# Side-chain recognition of Leptospira ribonuclease 3 by a minibinder

Target, ribonuclease 3 from Leptospira: MSHSIRIKLTPERITSLQELQSITDTSFKDISLLHLAFVHRSFANEDSDRYLSDNERLEFLGDSVLGILAAEYLYKSLPKGKEGILAKLKSKMVSAPAIAKLARFYRFPDFLLLGKGEKEKGEANLNLQADCFEAFLGALYLDQGLNSCRIFLTPHFQTMEKGVESAEETKDYKTILQEYCQKKWKKLPEYILLKEEGPDHDKDFSVSVSCENYFQSNGDGKNKRRAEQMAAKAALRILKLL

Starting binder: MSEEELKERLNDALFDIRYLFYAIKNYIERNKGKGLDSKRIRVYAQQARDIIEELEEIAKEAEQ

Structure prediction before any mutation:
């Protein structure tokens, strides 16, 4: 038995949801399920009939769908990765900022139904966008199954993995700088701790790197090693090697 | 707008470029040996235009 018999989608809403399906490359068998993913509680609460559901249960389901697929992706793509690295990457992949960015990329805010009060309070509401993205995944899972969700999410996981893998955590700027200095000048770069500030549990480090009089640059980080890598990165930029 | 905010927007645009790259790459792989869907490709084109528009806006604001 369905409560949707009292709720009829307007022609305008149907057109909007067809556009959304084109943007997301999805084809829902039950378009009313897609509609529900974009109904915020504030909109449902303003309904005089009090029969409207909202997207919170879909969000709950979608959170699990996102989590399992992120874990599955990382398990397969990083078979030598230790659990600590996998957990860190997964946390970034499923974070509200990350999935809200995807929601904006797919223009989800254009399709999200909000009550009058909520519209007036929030413009760029990151949490609403992230919740909507998870609700969409929940709806997609129910309508098309887990494999469709995996296909939809794979570009996101690839983007997030390669961004981190090719960024500060995977590059060894110190080694690159060392090899260059040895090749060009037969000298080794020297790192000097400039400053260590802040509370013992959250210190900031500043480091200088130089090689004779050829260059000097600084870098900052939450530990000495990171600050040294940043100083080396800055040196490589001065030397026009980045 | 601050220099740091402009740099954040530029990083966001880079993320969108990388995302679109993988979306198209995966589309090509899933449809190997099949005909191309012109409607799908037009969606990619619009997403690319949106990214270009953001980059142009960042450039304009960086001049101020």
């Amino acid at each position: 038995m369905s409560h949707s018999i009292r709720i009829k989608l307007t022609p305008e809403r149907i057109t909007s949801l067809q556009e959304l399906q084109s943007i997301t490359d999805t084809s829902f068998k039950d378009i009313s399920l897609l509609h529900l993913a974009f109904v915020h509680r504030s909109f449902a609460n303003e309904d005089s009939d009090r029969y409207l559901s909202d997207n919170e249960r879909l969000e709950f389901l979608g959170d699990s769908v996102l989590g399992i697929l992120a874990a599955e992706y990382l398990y397969k793509s990083l078979p030598k990765g230790k659990e600590g690295i996998l957990a860190k990457l997964k946390s970034k992949m499923v974070s509200a900022p990350a999935i809200a960015k995807l929601a904006r990329f797919y223009r989800f805010p254009d399709f999200l139904l909000l009550g009058k009060g909520e519209k007036e309070k929030g413009e760029a509401n990151l949490n609403l966008q992230a919740d909507c993205f998870e609700a969409f995944l929940g709806a997609l899972y129910l309508d098309q199954g887990l494999n469709s969700c995996r296909i939809f999410l794979t570009p996101h996981f690839q983007t997030m993995e390669k961004g981190v893998e090719s960024a500060e955590e995977t590059k060894d700027y110190k080694t690159i700088l060392q090899e260059y200095c040895q090749k060009k000048w037969k000298k080794l770069p020297e790192y000097i701790l400039l400053k260590e500030e802040g509370p013992d549990h959250d210190k900031d480090f500043s480091v200088s790197v130089s090689c004779e009089n050829y260059f000097q640059s600084n870098g900052d980080g939450k530990n000495k090693r990171r600050a040294e890598q940043m100083a080396a990165k800055a040196a490589l930029r001065i030397l026009k090697l980045l | 707008m601050s220099e740091e905010e402009l740099k954040e927007r530029l990083n966001d645009a880079l993320f969108d470029i990388r995302y679109l790259f993988y979306a198209i790459k995966n589309y090509i792989e899933r449809n190997k040996g099949k005909g191309l869907d012109s409607k799908r490709i037009r969606v990619y084109a619009q997403q690319a235009r949106d990214i270009i528009e953001e980059l142009e806006e960042i450039a304009k604001e960086a001049e101020q």

All structures, and all judgments of whether a change strengthened, weakened or preserved binding, were computed rather than measured.

## Helix 2 and the edge of helix 1

After the first round's replacement, V to Y at position 43, the binder was predicted to hold the target far more loosely than the template (the best design so far, here the starting binder). V43 had rested on the target's I23. The tyrosine kept that contact, reached F105 and R107, and hydrogen-bonded to the F105 backbone. However, contacts shifted along helix 1, where the binder's D16 left F105 and A23 left P155, suggesting that the bulky ring disturbed the binder's seating.

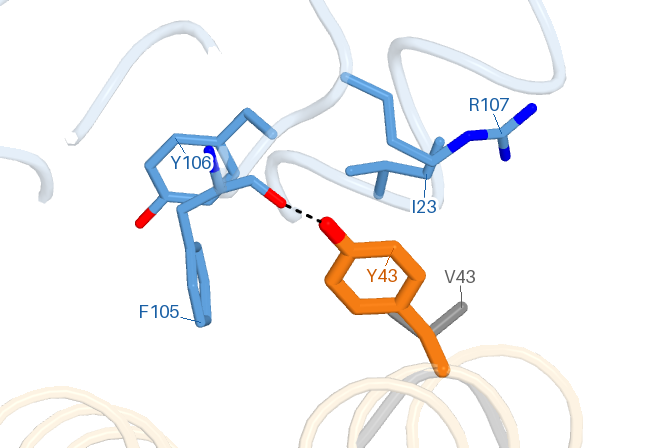
V to Y at position 43 near the target's I23, F105 and R107, with the old binder laid onto the new pose (old side chain gray, new orange, target blue). Each close-up shows one of several predicted models, with close polar atoms joined by dashes; the text goes by what most predictions agree on, which may be fewer bonds.

Round 2 combined Y to K at position 22 with K to N at position 39, and predicted affinity fell sharply. Y22 had lain against the target's P155, Q158, T159 and K162, whereas K39 had made no stable contact. The variant could not be placed reliably on the target. Losing the broad ring was a plausible cause, though the two replacements were not separated.

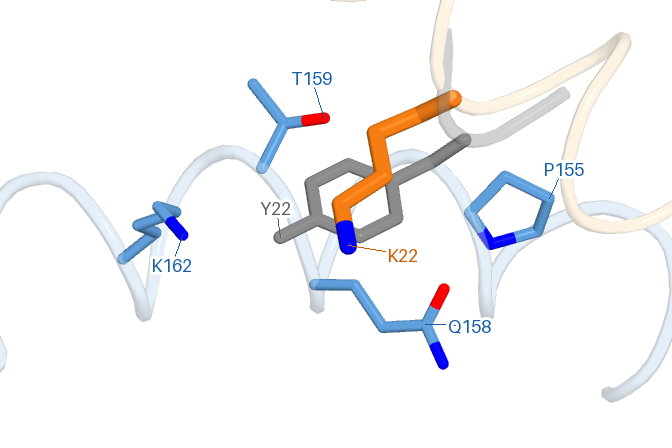
Y to K at position 22, with the target's P155, Q158, T159 and K162.

Q to K at position 47 was evaluated in round 3, and the prediction was unfavorable. Like the glutamine, the lysine lay against the target's F105, and it added a hydrogen bond to that residue's backbone. These contacts did not explain the decline.

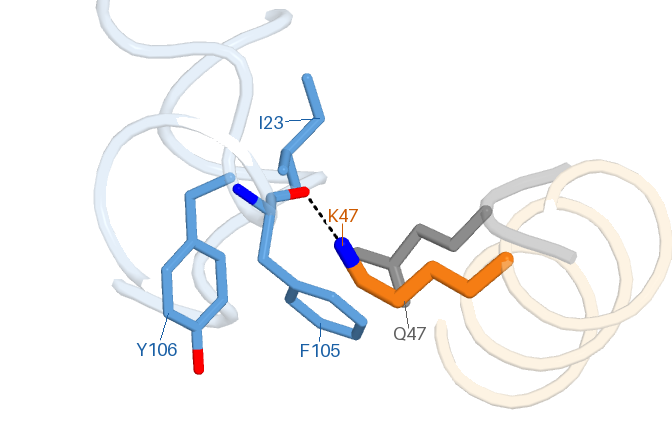
Q to K at position 47, with the target's I23, F105 and Y106.

## The face of helix 1 around the target's P155

The round 4 mutant, A to D at position 23 with R to P at position 30, was classed by prediction as strongly affinity-reducing. A23 had touched the target's P155, while R30 had formed a salt bridge with D25 and leaned on I151. No dependable pose emerged. Proline cannot make that bridge and tends to break helices, which may have contributed.

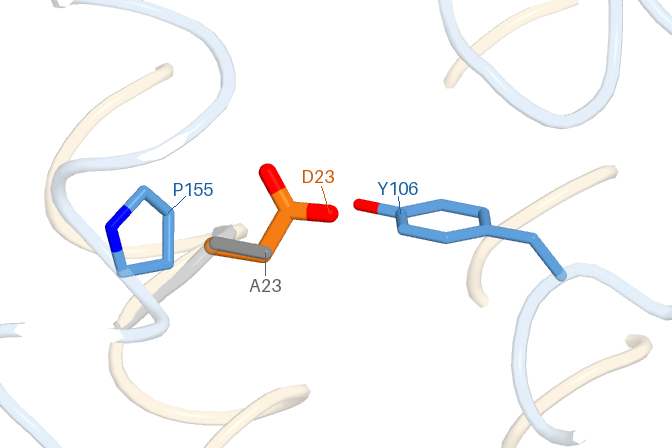
A to D at position 23 near the target's Y106 and P155, with the variant laid onto the earlier design's pose.

With Y to N at position 19 and Y to L at position 22, the round 5 binder was expected to grip much more weakly than the template. Y19 had nestled among the target's L102, F105, Y106, P155 and H156, hydrogen-bonding to Y106. The variant's position on the target was uncertain, perhaps because removing both rings took away much of the contact surface.

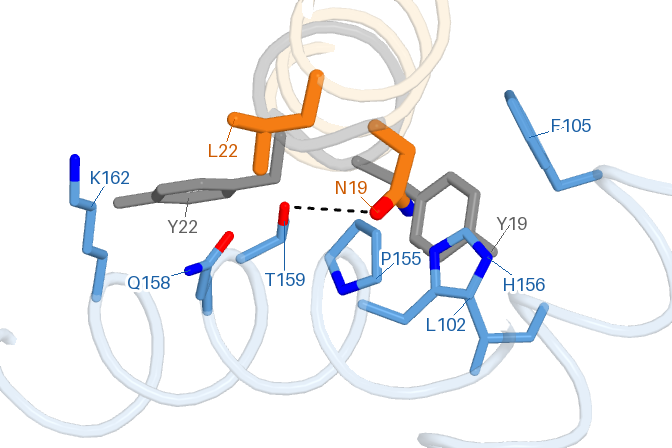
Y to N at position 19 and Y to L at position 22, with the target's L102, F105, P155 and Q158.

Round 6 paired Y to S at position 22 with A to F at position 23, and computed affinity decreased. The serine touched the target's P155 and hydrogen-bonded to T159, but no longer covered Q158 or K162. The phenylalanine extended beyond P155 to F105 and Y106, while the binder's V43 lost the target's I23. Apparently a ring at the neighboring position did not substitute for Y22.

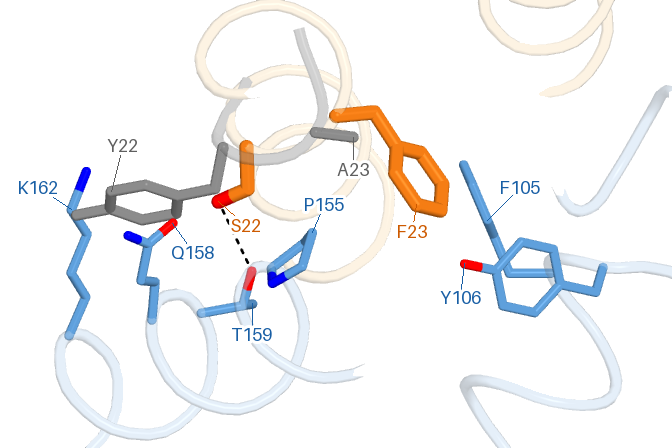
Y to S at position 22 and A to F at position 23, with the target's F105, Y106, P155 and T159.

Round 7 assessed R to W at position 18 together with A to L at position 23, and the computed verdict was favorable. The tryptophan only grazed the target's T159, against which the arginine had packed. The leucine spanned P155 and F105, where alanine had reached only P155. The binder's Y19 also gained T159, although V43 lost the target's I23. Better filling of a nonpolar patch was a reasonable explanation, but neither replacement was tried alone. Both were carried into the new template.

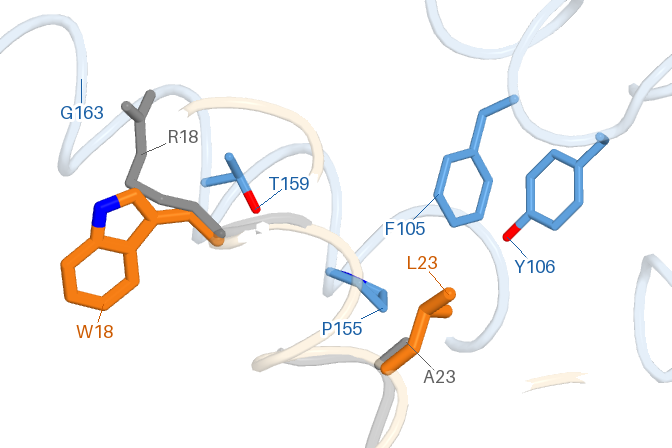
R to W at position 18 and A to L at position 23, with the target's F105, P155, T159 and G163.

## The target's F105 and the length of helix 2

In round 8, Q to R at position 47 was predicted to be strongly affinity-reducing. Both side chains rested on the target's F105, so the contacts offered no explanation. Taken with the earlier lysine, the result suggested that a long, positively charged side chain was unwelcome here.

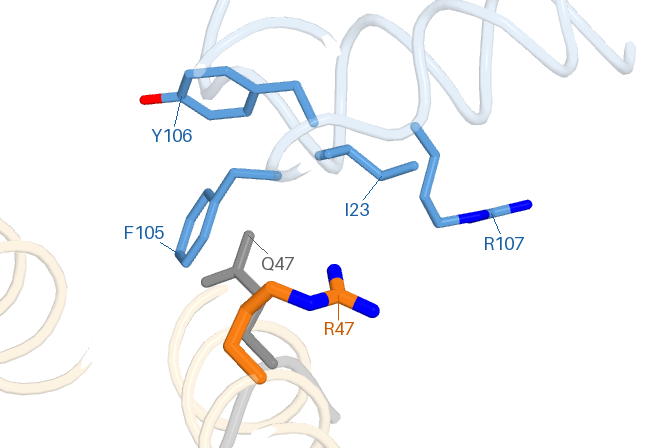
Q to R at position 47, with the target's I23, F105, Y106 and R107.

After L to V at position 20 and Q to E at position 47 in round 9, the modelled hold on the target was far looser than the template's. L20 had only brushed the target's F105, beside Q47, and the variant had no reliable placement. Valine is shorter and less suited to helices, and glutamate adds a charge, so either could have mattered.

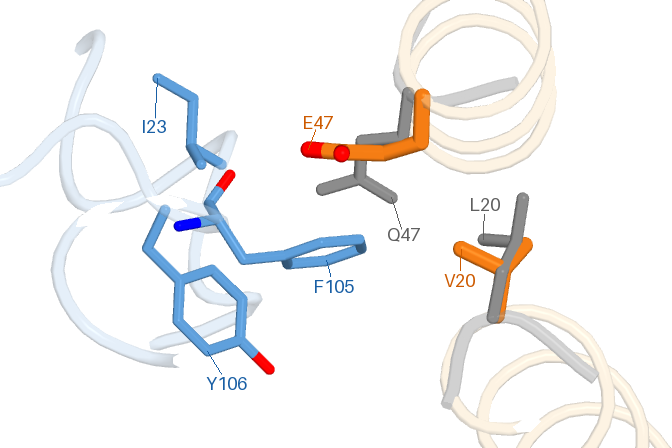
L to V at position 20 and Q to E at position 47 near the target's F105, with the variant laid onto the earlier design's pose.

With K to R at position 60 in round 10, predicted affinity was maintained. Neither side chain made lasting contact with the target, as might be expected for a neutral, charge-preserving exchange away from the interface. The template kept its lysine.

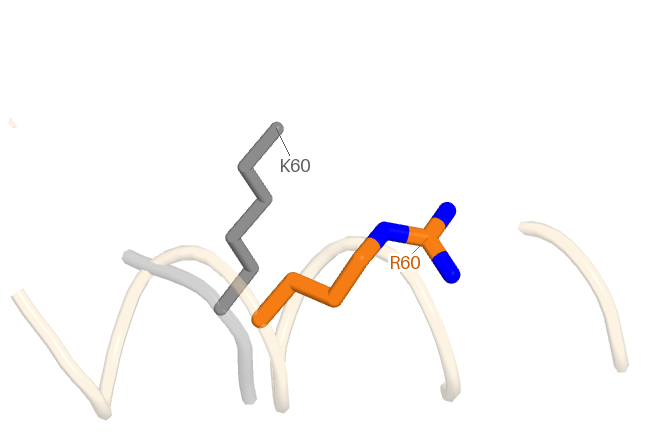
K to R at position 60, with no target residue near enough to be drawn.

Round 11 examined L to N at position 20 with Q to H at position 47, and the prediction was strongly unfavorable. Both original residues had bordered the target's F105, and again no trustworthy pose was found. L20 may have supported the binder's own fold, but it was never replaced independently of Q47.

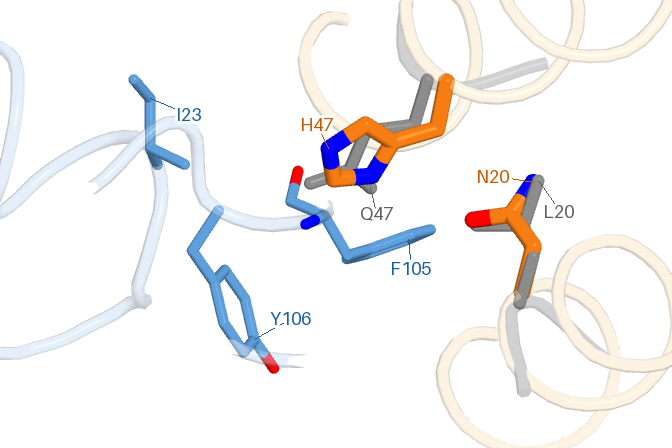
L to N at position 20 and Q to H at position 47 near the target's F105, with the variant laid onto the earlier design's pose.

## Helix 1 across the target's K101 and T159

The round 12 mutant, D to S at position 16 with L to D at position 23, was computed to be affinity-neutral. The serine stayed on the target's F105, while the new aspartate kept P155 but lost F105. Elsewhere, the binder's W18 gained the target's S166, R40 gained a hydrogen bond to the backbone of the target's I23, and Y19 lost T159. These shifts may have balanced out. Aspartate at position 23 was thus tolerable in this setting, which cast further suspicion on the proline of round 4. The template was unchanged.

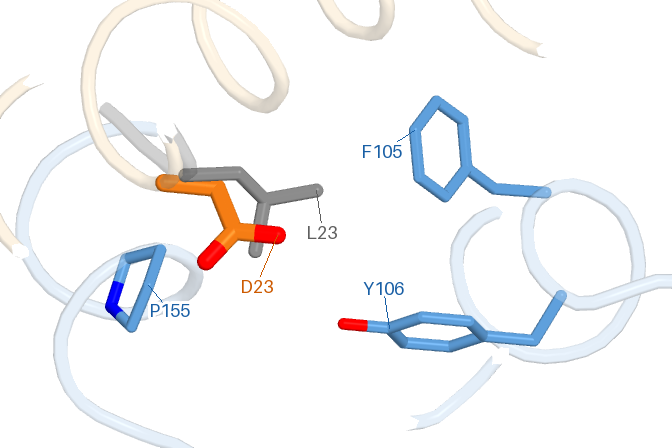
L to D at position 23, with the target's F105, Y106 and P155.

After Y to H at position 19 in round 13, the binder was predicted to hold the target more tightly than the template did. The histidine retained the packing against the target's L102, F105, P155 and H156, along with the hydrogen bond to Y106. It gave up packing on Y106 and T159 but gained a backbone hydrogen bond with T159, and the binder's W18 reached S166. A smaller ring that could still hydrogen-bond may have let the helix settle more comfortably. This variant became the template.

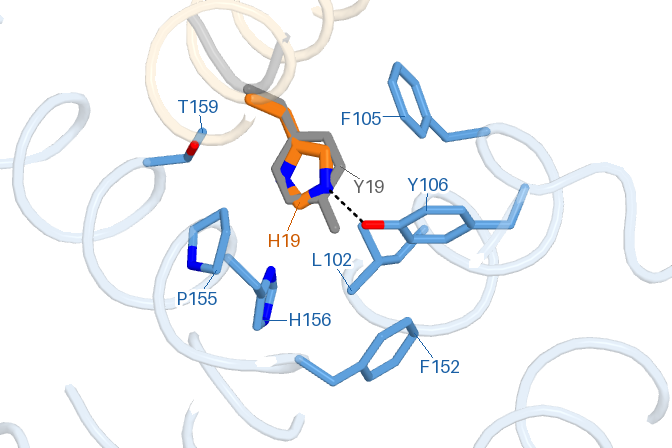
Y to H at position 19, with the target's L102, F105, Y106, P155, H156 and T159.

Round 14 joined L to I at position 23 with Q to E at position 47, and expected affinity declined. The isoleucine added the target's Y106 to the leucine's contacts, and the glutamate remained on F105, but the binder's F15 lost M160. Either the branching of isoleucine near the backbone or the new charge could have been responsible.

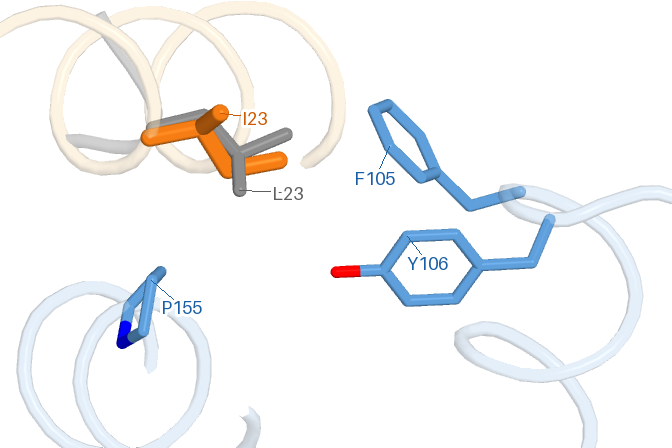
L to I at position 23, with the target's F105, Y106 and P155.

Y to T at position 22 and R to N at position 40 were evaluated in round 15, and the computed effect was highly unfavorable. The threonine kept the target's P155 and Q158 but lost T159. R40 had formed a salt bridge with the target's D25 and a hydrogen bond to the backbone of its S22, whereas the asparagine only hydrogen-bonded to D25. The binder's H19 also lost its backbone bond with T159. Both shorter side chains probably lacked the necessary reach, though their effects could not be separated.

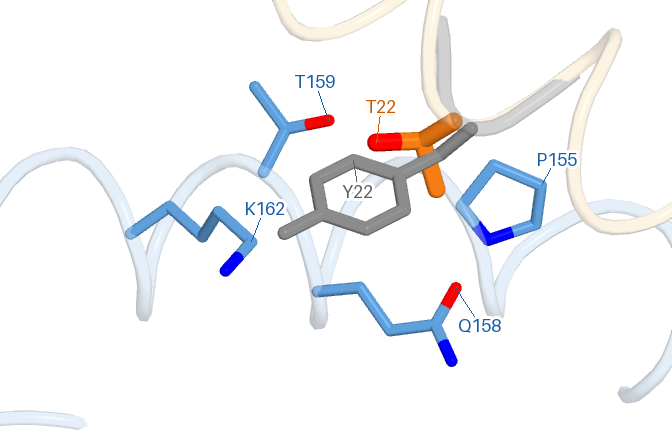
Y to T at position 22, with the target's P155, Q158, T159 and K162.

In round 16, D to M at position 12 was classified in the prediction as affinity-neutral. Both residues packed against the target's K101 and shared a backbone hydrogen bond with it, suggesting that the charge at position 12 mattered little. The replacement was not kept.

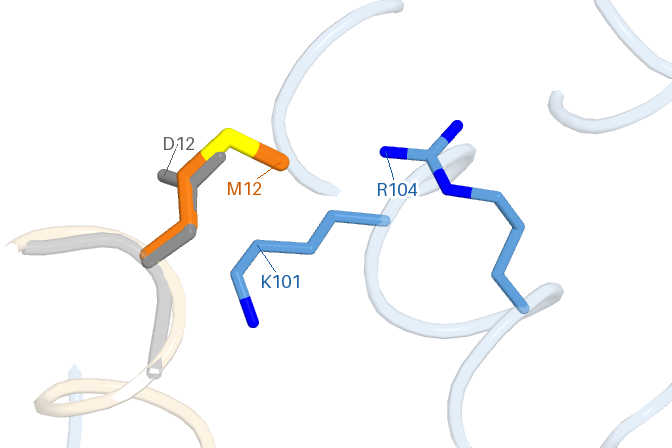
D to M at position 12, with the target's K101 and R104.

## The interface as a whole

The best design was that of round 13, carrying R to W at position 18, Y to H at position 19 and A to L at position 23. It was predicted to bind far better than the starting binder, with a confidently modelled interface.

Final binder: MSEEELKERLNDALFDIWHLFYLIKNYIERNKGKGLDSKRIRVYAQQARDIIEELEEIAKEAEQ

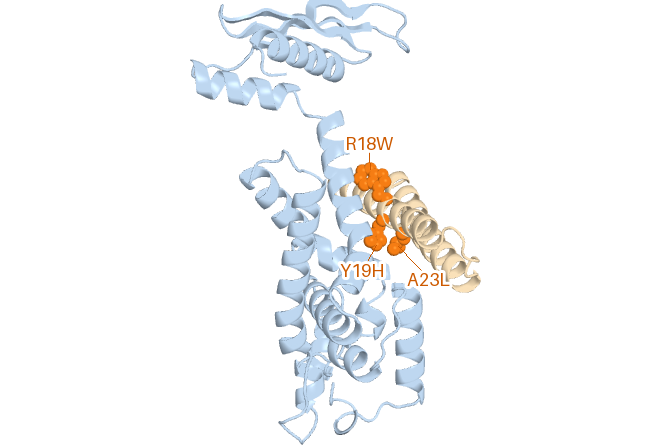
The final complex, with the target pale blue, the binder pale orange and the side chains that differ from the start as orange spheres.

The predictions favored a helix laid across the target's largely nonpolar patch of L102, F105 and P155. At its center, binder position 19 suited a compact ring able to hydrogen-bond to the target's Y106. Position 22 appeared to need its broad tyrosine over P155, Q158 and T159, although it was only replaced in pairs. Leucine at position 23, spanning F105 and P155, was favored together with tryptophan at position 18, which in the final model lay along the target's T159, K162, G163 and S166. The binder's F15 covered neighboring T159, M160 and G163.

Polar contacts framed this center. The binder's R30 and R40 formed salt bridges with the target's D25, its D16 paired with K101, and its N26 hydrogen-bonded to Q158. The predictions favored keeping both arginines and L20, on evidence from paired replacements, along with the small V43 and the uncharged Q47. They argued against tyrosine at position 43, lysine or arginine at position 47 and, less directly, proline within helix 1. Positions 12 and 60 tolerated the replacements tried, and added contacts alone did not ensure better predicted binding.